User: The target is a transcriptional regulator from Pseudomonas, possibly a single domain of it.

Target sequence: MQITLKNANELGALVRLARKAQNIRQDDAAGSIGVSENFLGKVERGSESVQWGKLFQVLDGLGLRLIVDLPDEVESLPGAHDA

Starting minibinder sequence: GLLKKVEKFFAGLEKRLKKVEKKVKSKAARKAYEKLVKNVKHAKRAAKVNVKNLKAARASGDEEAIRFKQRLARNIKANAARRVREGTREIVSN

Predicted starting complex, target first:
């Protein structure tokens, strides 16, 4: 299931929901991912000032996928399909 | 089963950590080592919870839940292994 995100608060709420749905404690999730519990807490609360690299670690570590829906005119450009 | 496979995987990582401890030669290396041990402990607990959840999902036949929990299981183990490799390099270089 894919959800359109408008802001950090919506992403943070989904990160928290995904973790809680798996019954994983915040400290265990943070340690497993390799970030501090405080950092994971910032992500879950929707903080807009987080390091992007660590944010992607959190998403990957919880098994969440981030997908970019490209406009047709961008999708048709060289490089859009060369990944 | 699943729990035994998780326990064997983390026992392997814990055995590597015991060997790494012998190479700790500074205060900075000691701090890095203690953080690494703590993170592996957290990952092991998360993996055991994931096993419990995966068994429940299989019993209910919820295919989407099974796929997600399998992906999470792989990510937990892969991240833990990566942390041990990277943490070992940091400890040895300090």
């Amino acid at each position: 299931m894919q959800i359109t995100l408008k802001n950090a608060n919506e992403l943070g709420a989904l990160v928290r929901l995904a973790r809680k749905a798996q019954n994983i404690r915040q400290d265990d999730a943070a340690g497993s991912i390799g970030v501090s519990e405080n950092f994971l807490g910032k992500v879950e609360r929707g903080s807009e000032s987080v390091q992007w690299g660590k944010l992607f670690q959190v998403l990957d570590g919880l098994g969440l996928r981030l997908i970019v829906d490209l406009p047709d005119e961008v999708e048709s450009l060289p490089g859009a399909h060369d990944a | 089963g699943l729990l035994k496979k998780v326990e064997k995987f983390f026992a392997g990582l814990e055995k590597r950590l015991k060997k790494v401890e012998k190479k700790v030669k500074s205060k900075a290396a000691r701090k890095a080592y203690e953080k690494l041990v703590k993170n592996v402990k957290h990952a092991k607990r998360a993996a055991k919870v994931n096993v419990k959840n995966l068994k429940a999902a299989r019993a209910s036949g919820d295919e989407e839940a099974i796929r997600f929990k399998q992906r999470l299981a792989r990510n937990i183990k892969a991240n833990a292994a990566r942390r041990v490799r990277e943490g070992t390099r940091e400890i040895v270089s300090n």

Reply: All the structures and binding effects discussed here come from computation, not from laboratory measurement.

User: What happens when the binder receives p.Asn39Gln, p.Gln70Glu, p.Asn75Gln and p.Asn79Phe?

Reply: This candidate is a far poorer predicted binder, so the starting design remains the reference. In the reference, binder Asn39 rests against target Gly31, and binder Asn75 hydrogen-bonds to the backbone of target Asp60. Binder Asn79 only grazes the target, and Gln70 makes no lasting contact. The candidate cannot be placed reliably on the target, and no single replacement can be blamed.

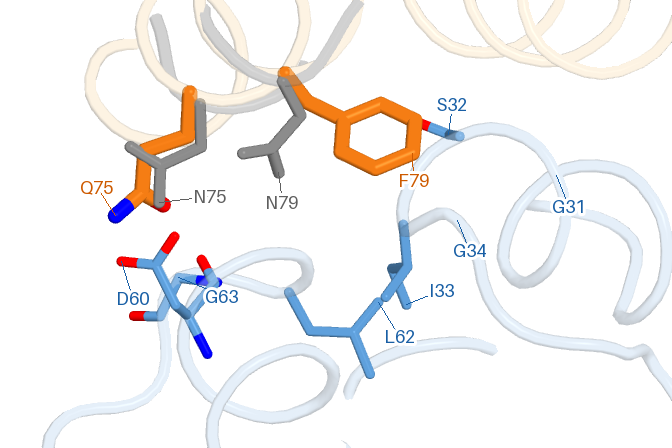
Replacements p.Asn75Gln and p.Asn79Phe are laid onto the reference pose near target Ser32, Ile33 and Asp60, with old side chains gray, new ones orange and target residues blue. Each close-up shows one of several predicted models, with close polar atoms joined by dashes; some don't hold up in repeat predictions, and the text doesn't count them.

User: What about p.Ala28Lys, in the binder's second helix?

Reply: It is predicted to be harmless, with about the same result as the reference, and is not kept. Neither alanine nor lysine engages the target here, which probably explains why the added charge matters so little.

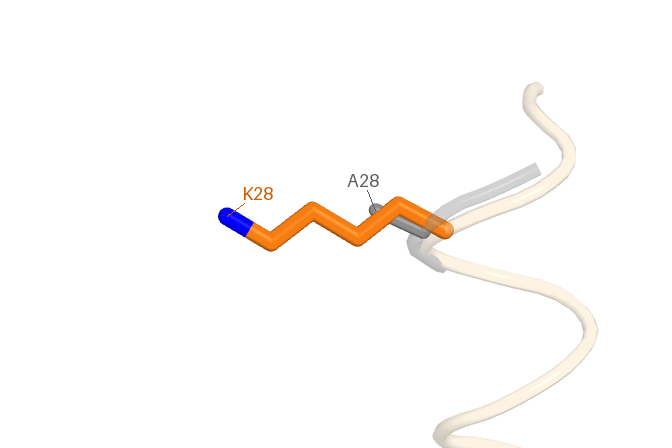
Replacement p.Ala28Lys is shown, with no target residue close enough to draw.

User: And p.Lys69Gln, in the third helix?

Reply: The candidate is inferior by the score and is dropped. Both lysine and glutamine hydrogen-bond to target Gln22. Binder Asn53 and Arg83 even gain hydrogen bonds, to target Gln22 and the Gly34 backbone respectively, and binder Arg71 no longer sits close to the like charge of target Arg65. These contacts do not explain the decline.

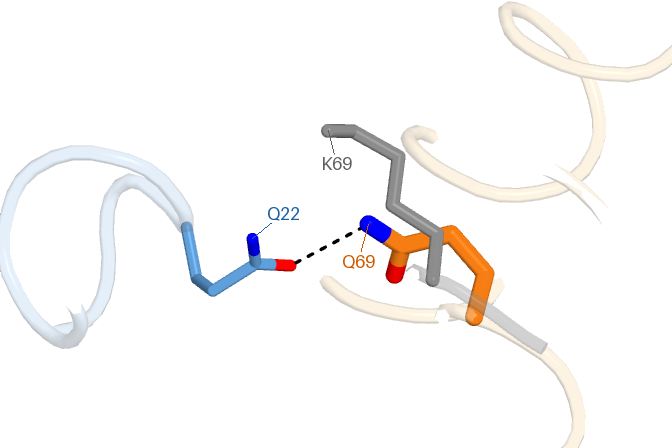
Replacement p.Lys69Gln is shown beside target Gln22.

User: Suppose p.Lys69Gln comes with p.Asn75Gln, p.Asn79Arg and p.Ile91Val.

Reply: The prediction is essentially unchanged, and the reference stays. Binder Arg79 hydrogen-bonds to target Ser32 and lies against Ile33, while binder Asn53 gains a bond to target Asn23. However, binder Gln69 lets go of target Gln22, binder Gln75 only brushes target Asp60, and binder Leu72 leaves target Leu62. Binder position 91 stays out of contact. The gains and losses may roughly cancel.

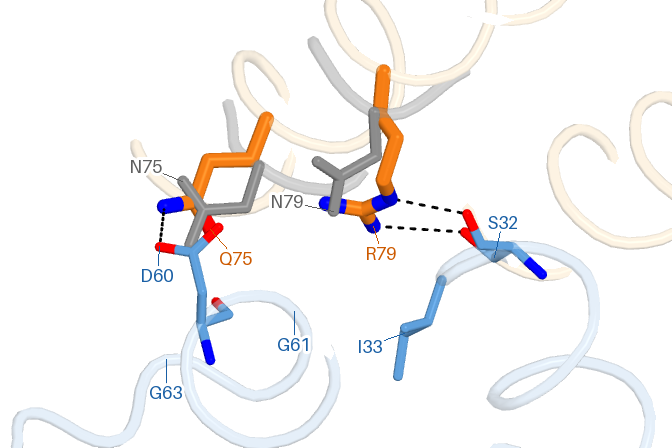
Replacements p.Asn79Arg and p.Asn75Gln are shown with target Ser32, Ile33 and Asp60.

User: How do p.His42Tyr, p.Ala43Leu, p.Val49Ile and p.Arg71Tyr fare together?

Reply: The candidate is expected to be a much weaker binder and is set aside. In the reference, binder His42 lies across target Asp27, Asp28 and Gly31 and hydrogen-bonds to Asp28. Binder Ala43 and Val49 touch target Ser32 and Asn23 respectively, and binder Arg71 bonds to the target's Gly63 backbone. Larger side chains might crowd the second helix's contacts, but the candidate has no dependable pose in which to check this.

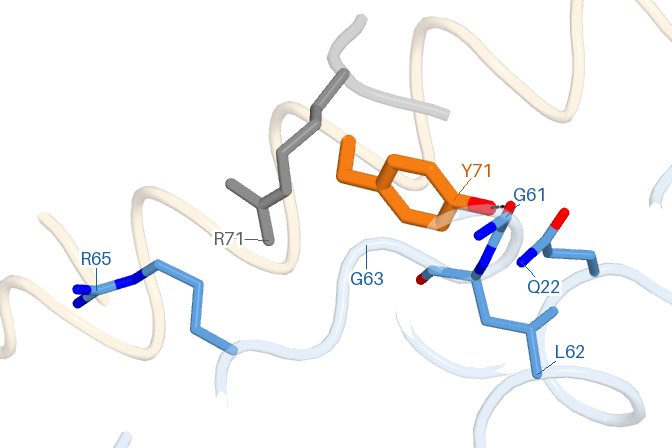
Replacement p.Arg71Tyr is shown near target Leu62, Gly63 and Arg65.

User: What do p.Asn53His, p.Lys69Gly, p.Leu72Met and p.Asn79Arg do?

Reply: Together they are predicted to be very harmful, and none is kept. Binder Asn53, Lys69 and Leu72 all meet target Gln22 in the reference, so that site is altered from several sides at once. Glycine also tends to destabilize helices. Either could contribute, but the modelled complex is too uncertain to tell.

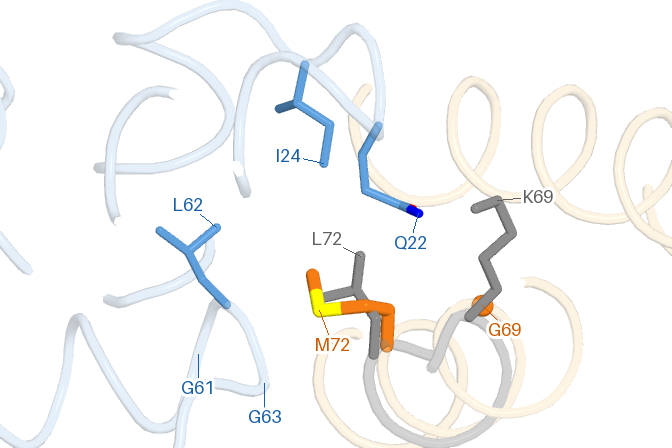
Replacements p.Leu72Met and p.Lys69Gly are shown with target Gln22, Ile24 and Leu62.

User: What does p.Asn79Arg do alone?

Reply: By the score it is far inferior, so the binder keeps Asn79. The arginine reaches target Ile33 and Gly61, forms a salt bridge with Asp60 and hydrogen-bonds to the Gly61 backbone. Meanwhile, binder Arg71 and Asn75 lose their bonds to the backbone of target Gly63 and Asp60, and binder Leu72 loses target Leu62. The new contacts seem to come at the expense of the rest of the third helix. Arg79 was tolerated in an earlier combination, so its cost apparently depends on the surrounding residues.

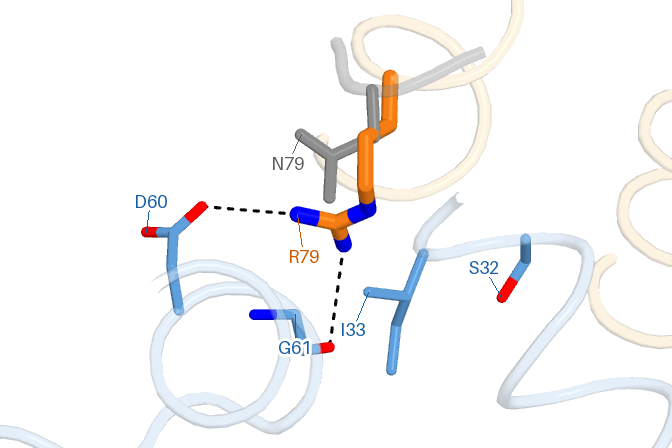
Replacement p.Asn79Arg is shown with target Ser32, Ile33, Asp60 and Gly61.

User: How about p.Asn39Ser, in the second helix?

Reply: This makes a much poorer predicted binder and is not adopted. Binder Asn39 sits against target Gly31, whereas serine hydrogen-bonds to that residue's backbone. Glycine has no side chain to cover its backbone, so a close fit there may be worth more than the new bond, although the contacts hardly account for so large a drop.

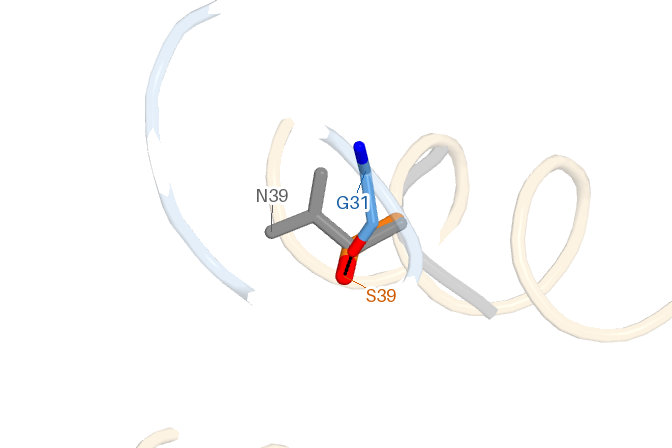
Replacement p.Asn39Ser is shown beside target Gly31.

User: What comes of p.Ala11Arg, p.Asn75Gly, p.Asn79Arg and p.Val84Leu?

Reply: Much weaker binding is expected, and the reference holds. Binder Ala11 and Val84 have no lasting target contacts to lose. Glycine removes the binder side chain that bonds to the backbone of target Asp60, and Arg79 was already costly alone. With no trustworthy pose, their shares cannot be separated.

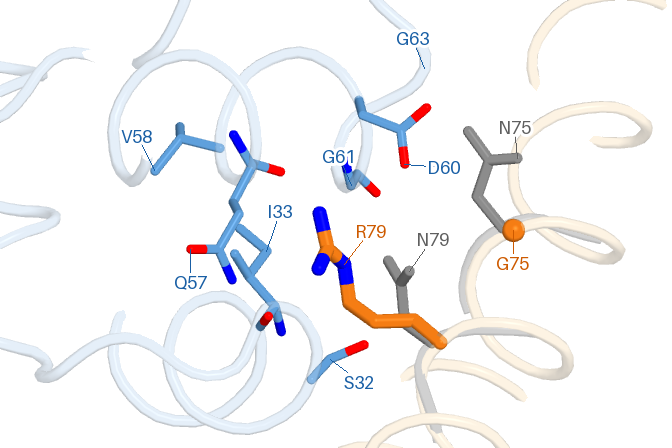
Replacements p.Asn79Arg and p.Asn75Gly are laid onto the reference pose near target Ser32, Ile33, Asp60 and Gly61.

User: What if the charge is reversed with p.Lys69Glu?

Reply: The replacement is predicted to be harmful and is discarded. Binder Lys69 hydrogen-bonds to target Gln22, while glutamate finds no stable partner. That loss may contribute, but glutamine kept the bond and also fell behind, so lysine's length or positive charge may matter in this reference.

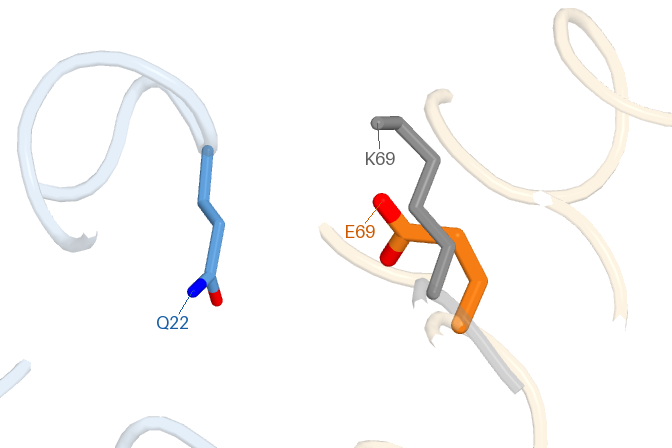
Replacement p.Lys69Glu is shown beside target Gln22.

User: And p.Leu72Gln?

Reply: The candidate is far inferior by the score, so leucine stays. Binder Leu72 nestles against target Gln22 and Leu62, and glutamine trades this for hydrogen bonds to Gln22 and the Gly61 backbone. Contacts shift elsewhere too: binder Arg45 gains a salt bridge with target Asp27, but binder Asn39, Ala43 and Val49 come away from target Gly31, Ser32 and Asn23. A polar group is probably a poor substitute for a hydrophobic one beside target Leu62.

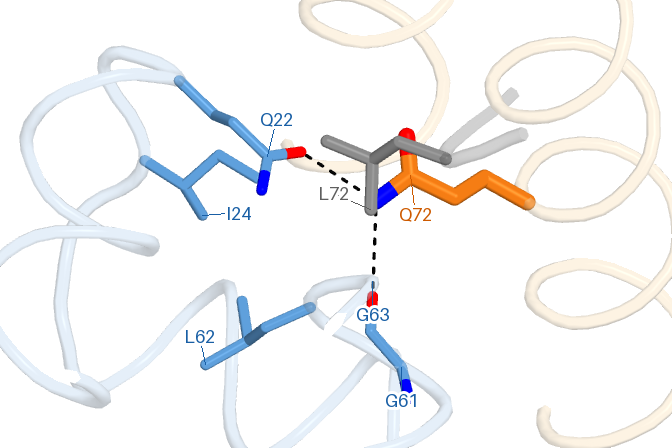
Replacement p.Leu72Gln is shown with target Gln22, Gly61 and Leu62.

User: What is the result of p.Ala46Val, p.Ala65Glu, p.Lys69Gln and p.Leu72Phe?

Reply: This is a better predicted binder, and it becomes the reference with all four replacements. Binder Ala46 touched target Ile24, and valine extends that contact to Asp28 and Ser32. Binder Phe72 lies against target Ile24 and Leu62. Binder Gln69 keeps the bond to target Gln22, which binder Glu65 only skims. Binder Asn53, Glu64 and Asn79 gain hydrogen bonds to target Gln22, the Met1 backbone and Asp60 respectively, while binder Val49 leaves target Asn23. Fuller hydrophobic packing around target Ile24 is a plausible cause, but no one replacement can take the credit.

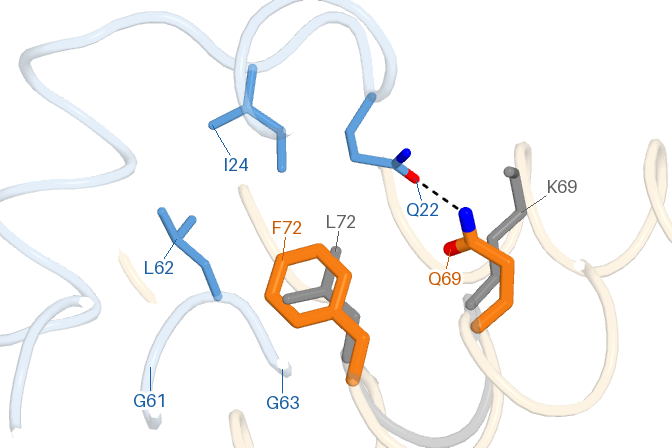
Replacements p.Leu72Phe and p.Lys69Gln are shown with target Gln22, Ile24 and Leu62.

User: How does p.Asn39Met affect this reference?

Reply: It is predicted to be very harmful and is not retained. Methionine makes only glancing contact with target Gly31 and Ser32. Binder His42 loses target Asp27, binder Val46 loses target Ser32, and binder Asn53 loses its added bond to target Gln22, though binder Val49 regains target Asn23. Since both a smaller and a longer side chain do badly, asparagine's size and polarity seem well matched to this spot.

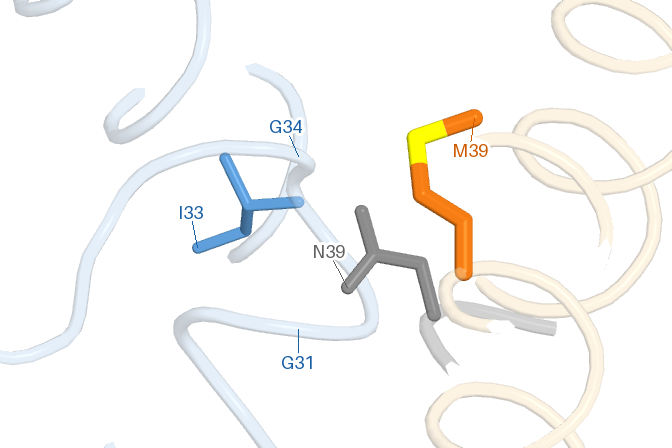
Replacement p.Asn39Met is shown with target Gly31, Ile33 and Gly34.

User: What about p.Phe72Val?

Reply: The candidate is expected to be a weaker binder, so phenylalanine remains. Valine gives up the ring's close contact with target Ile24 and Leu62 and only brushes the nearby surface. Binder Asn53 and Gln69 also lose hydrogen bonds to target Gln22, while binder Val49 returns to target Asn23. This suggests that the position needs bulk as well as hydrophobicity.

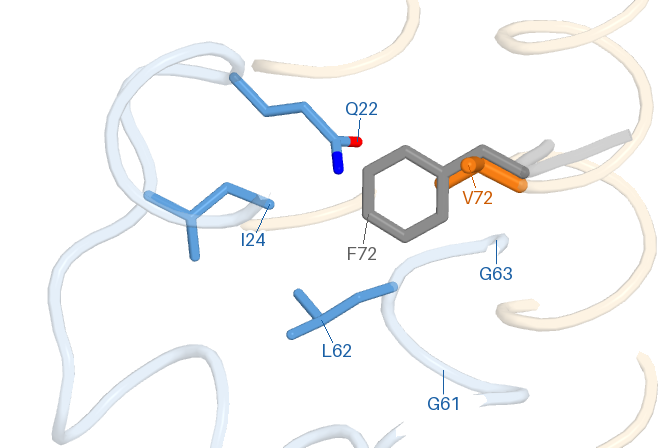
Replacement p.Phe72Val is shown with target Gln22, Ile24 and Leu62.

User: And p.Phe72Val combined with p.Asn39Glu, p.Ala43Gln and p.Asn79Tyr?

Reply: That combination is a far poorer predicted binder and is rejected. It changes the binder residues that meet target Gly31, Ser32 and Asp60, as well as removing the ring beside Ile24 and Leu62. Valine alone cost less, so the other replacements probably add to the damage, but no reliable placement emerges to show how.

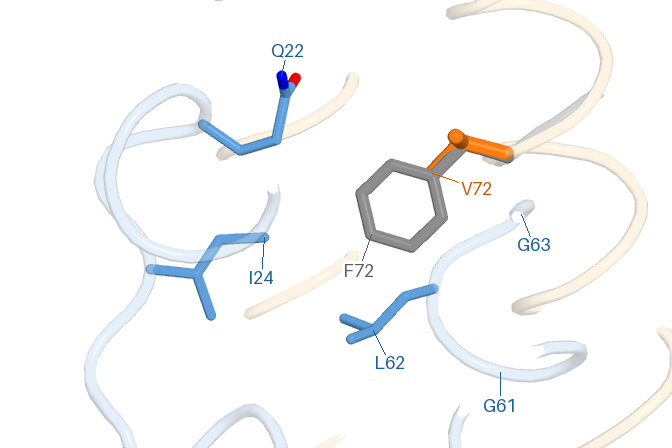
Replacement p.Phe72Val is laid onto the reference pose near target Gln22, Ile24 and Leu62.

User: What does p.Arg83Gln do, farther along the third helix?

Reply: It is predicted to be helpful, and this candidate becomes the reference. Binder Arg83 hydrogen-bonds to the backbone of target Ile33 and rests on Gly34. Glutamine keeps the Gly34 contact but bonds to the backbone of target Gly31 and Ser32. Binder Arg82 takes over the Ile33 bond, while binder Asn79 loses its bond to target Asp60. The shorter, neutral amide may fit this exposed backbone better and leave room for the neighboring arginine.

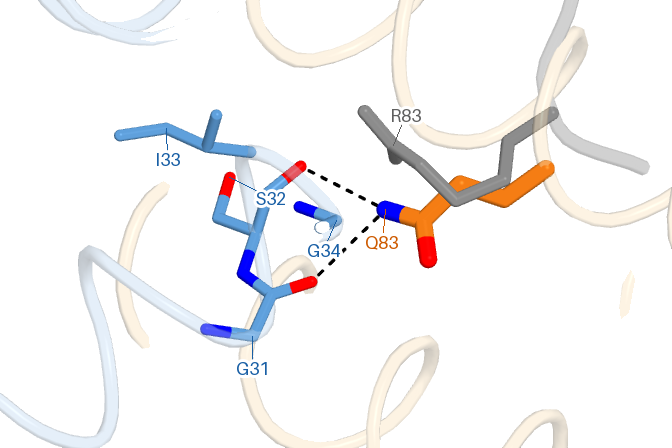
Replacement p.Arg83Gln is shown with target Gly31, Ser32, Ile33 and Gly34.

User: Which design is best overall?

Reply: It is this reference, carrying p.Ala46Val, p.Ala65Glu, p.Lys69Gln, p.Leu72Phe and p.Arg83Gln. It is a far better predicted binder than the starting design, and its interface is modelled with confidence.

Final sequence: GLLKKVEKFFAGLEKRLKKVEKKVKSKAARKAYEKLVKNVKHAKRVAKVNVKNLKAARASGDEEEIRFQQRFARNIKANAARQVREGTREIVSN

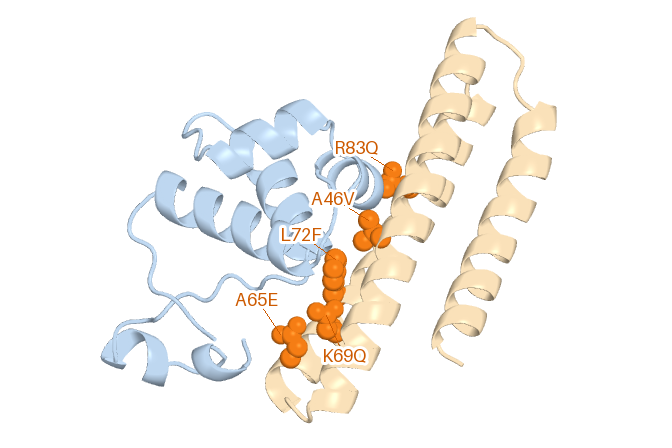
The whole final complex is shown with the target pale blue, the binder pale orange and the side chains that differ from the start as orange spheres.

User: What does this target want from a binder?

Reply: The predictions favor a large hydrophobic side chain at binder position 72, against target Ile24 and Leu62, with phenylalanine preferred to valine. Binder Val46 covers the same patch, though its own contribution is not isolated. At the edge, they favor binder Asn39 against target Gly31 and binder Gln83 along the target backbone from Gly31 to Gly34.

The best design also holds target Asp28 with binder His42 and Arg45, and target Gln22 with binder Asn53, Phe68 and Gln69. Binder Arg71, Asn75 and Arg82 bond to the backbone of target Gly63, Asp60 and Ile33. Support for these is less direct, and Gln69 is unfavorable as a lone replacement.

At binder positions, the predictions argue against glutamine or valine at 72, serine or methionine at 39, glutamate at 69, and arginine introduced alone at 79. A new hydrogen bond or salt bridge is not enough here, especially when it displaces close packing.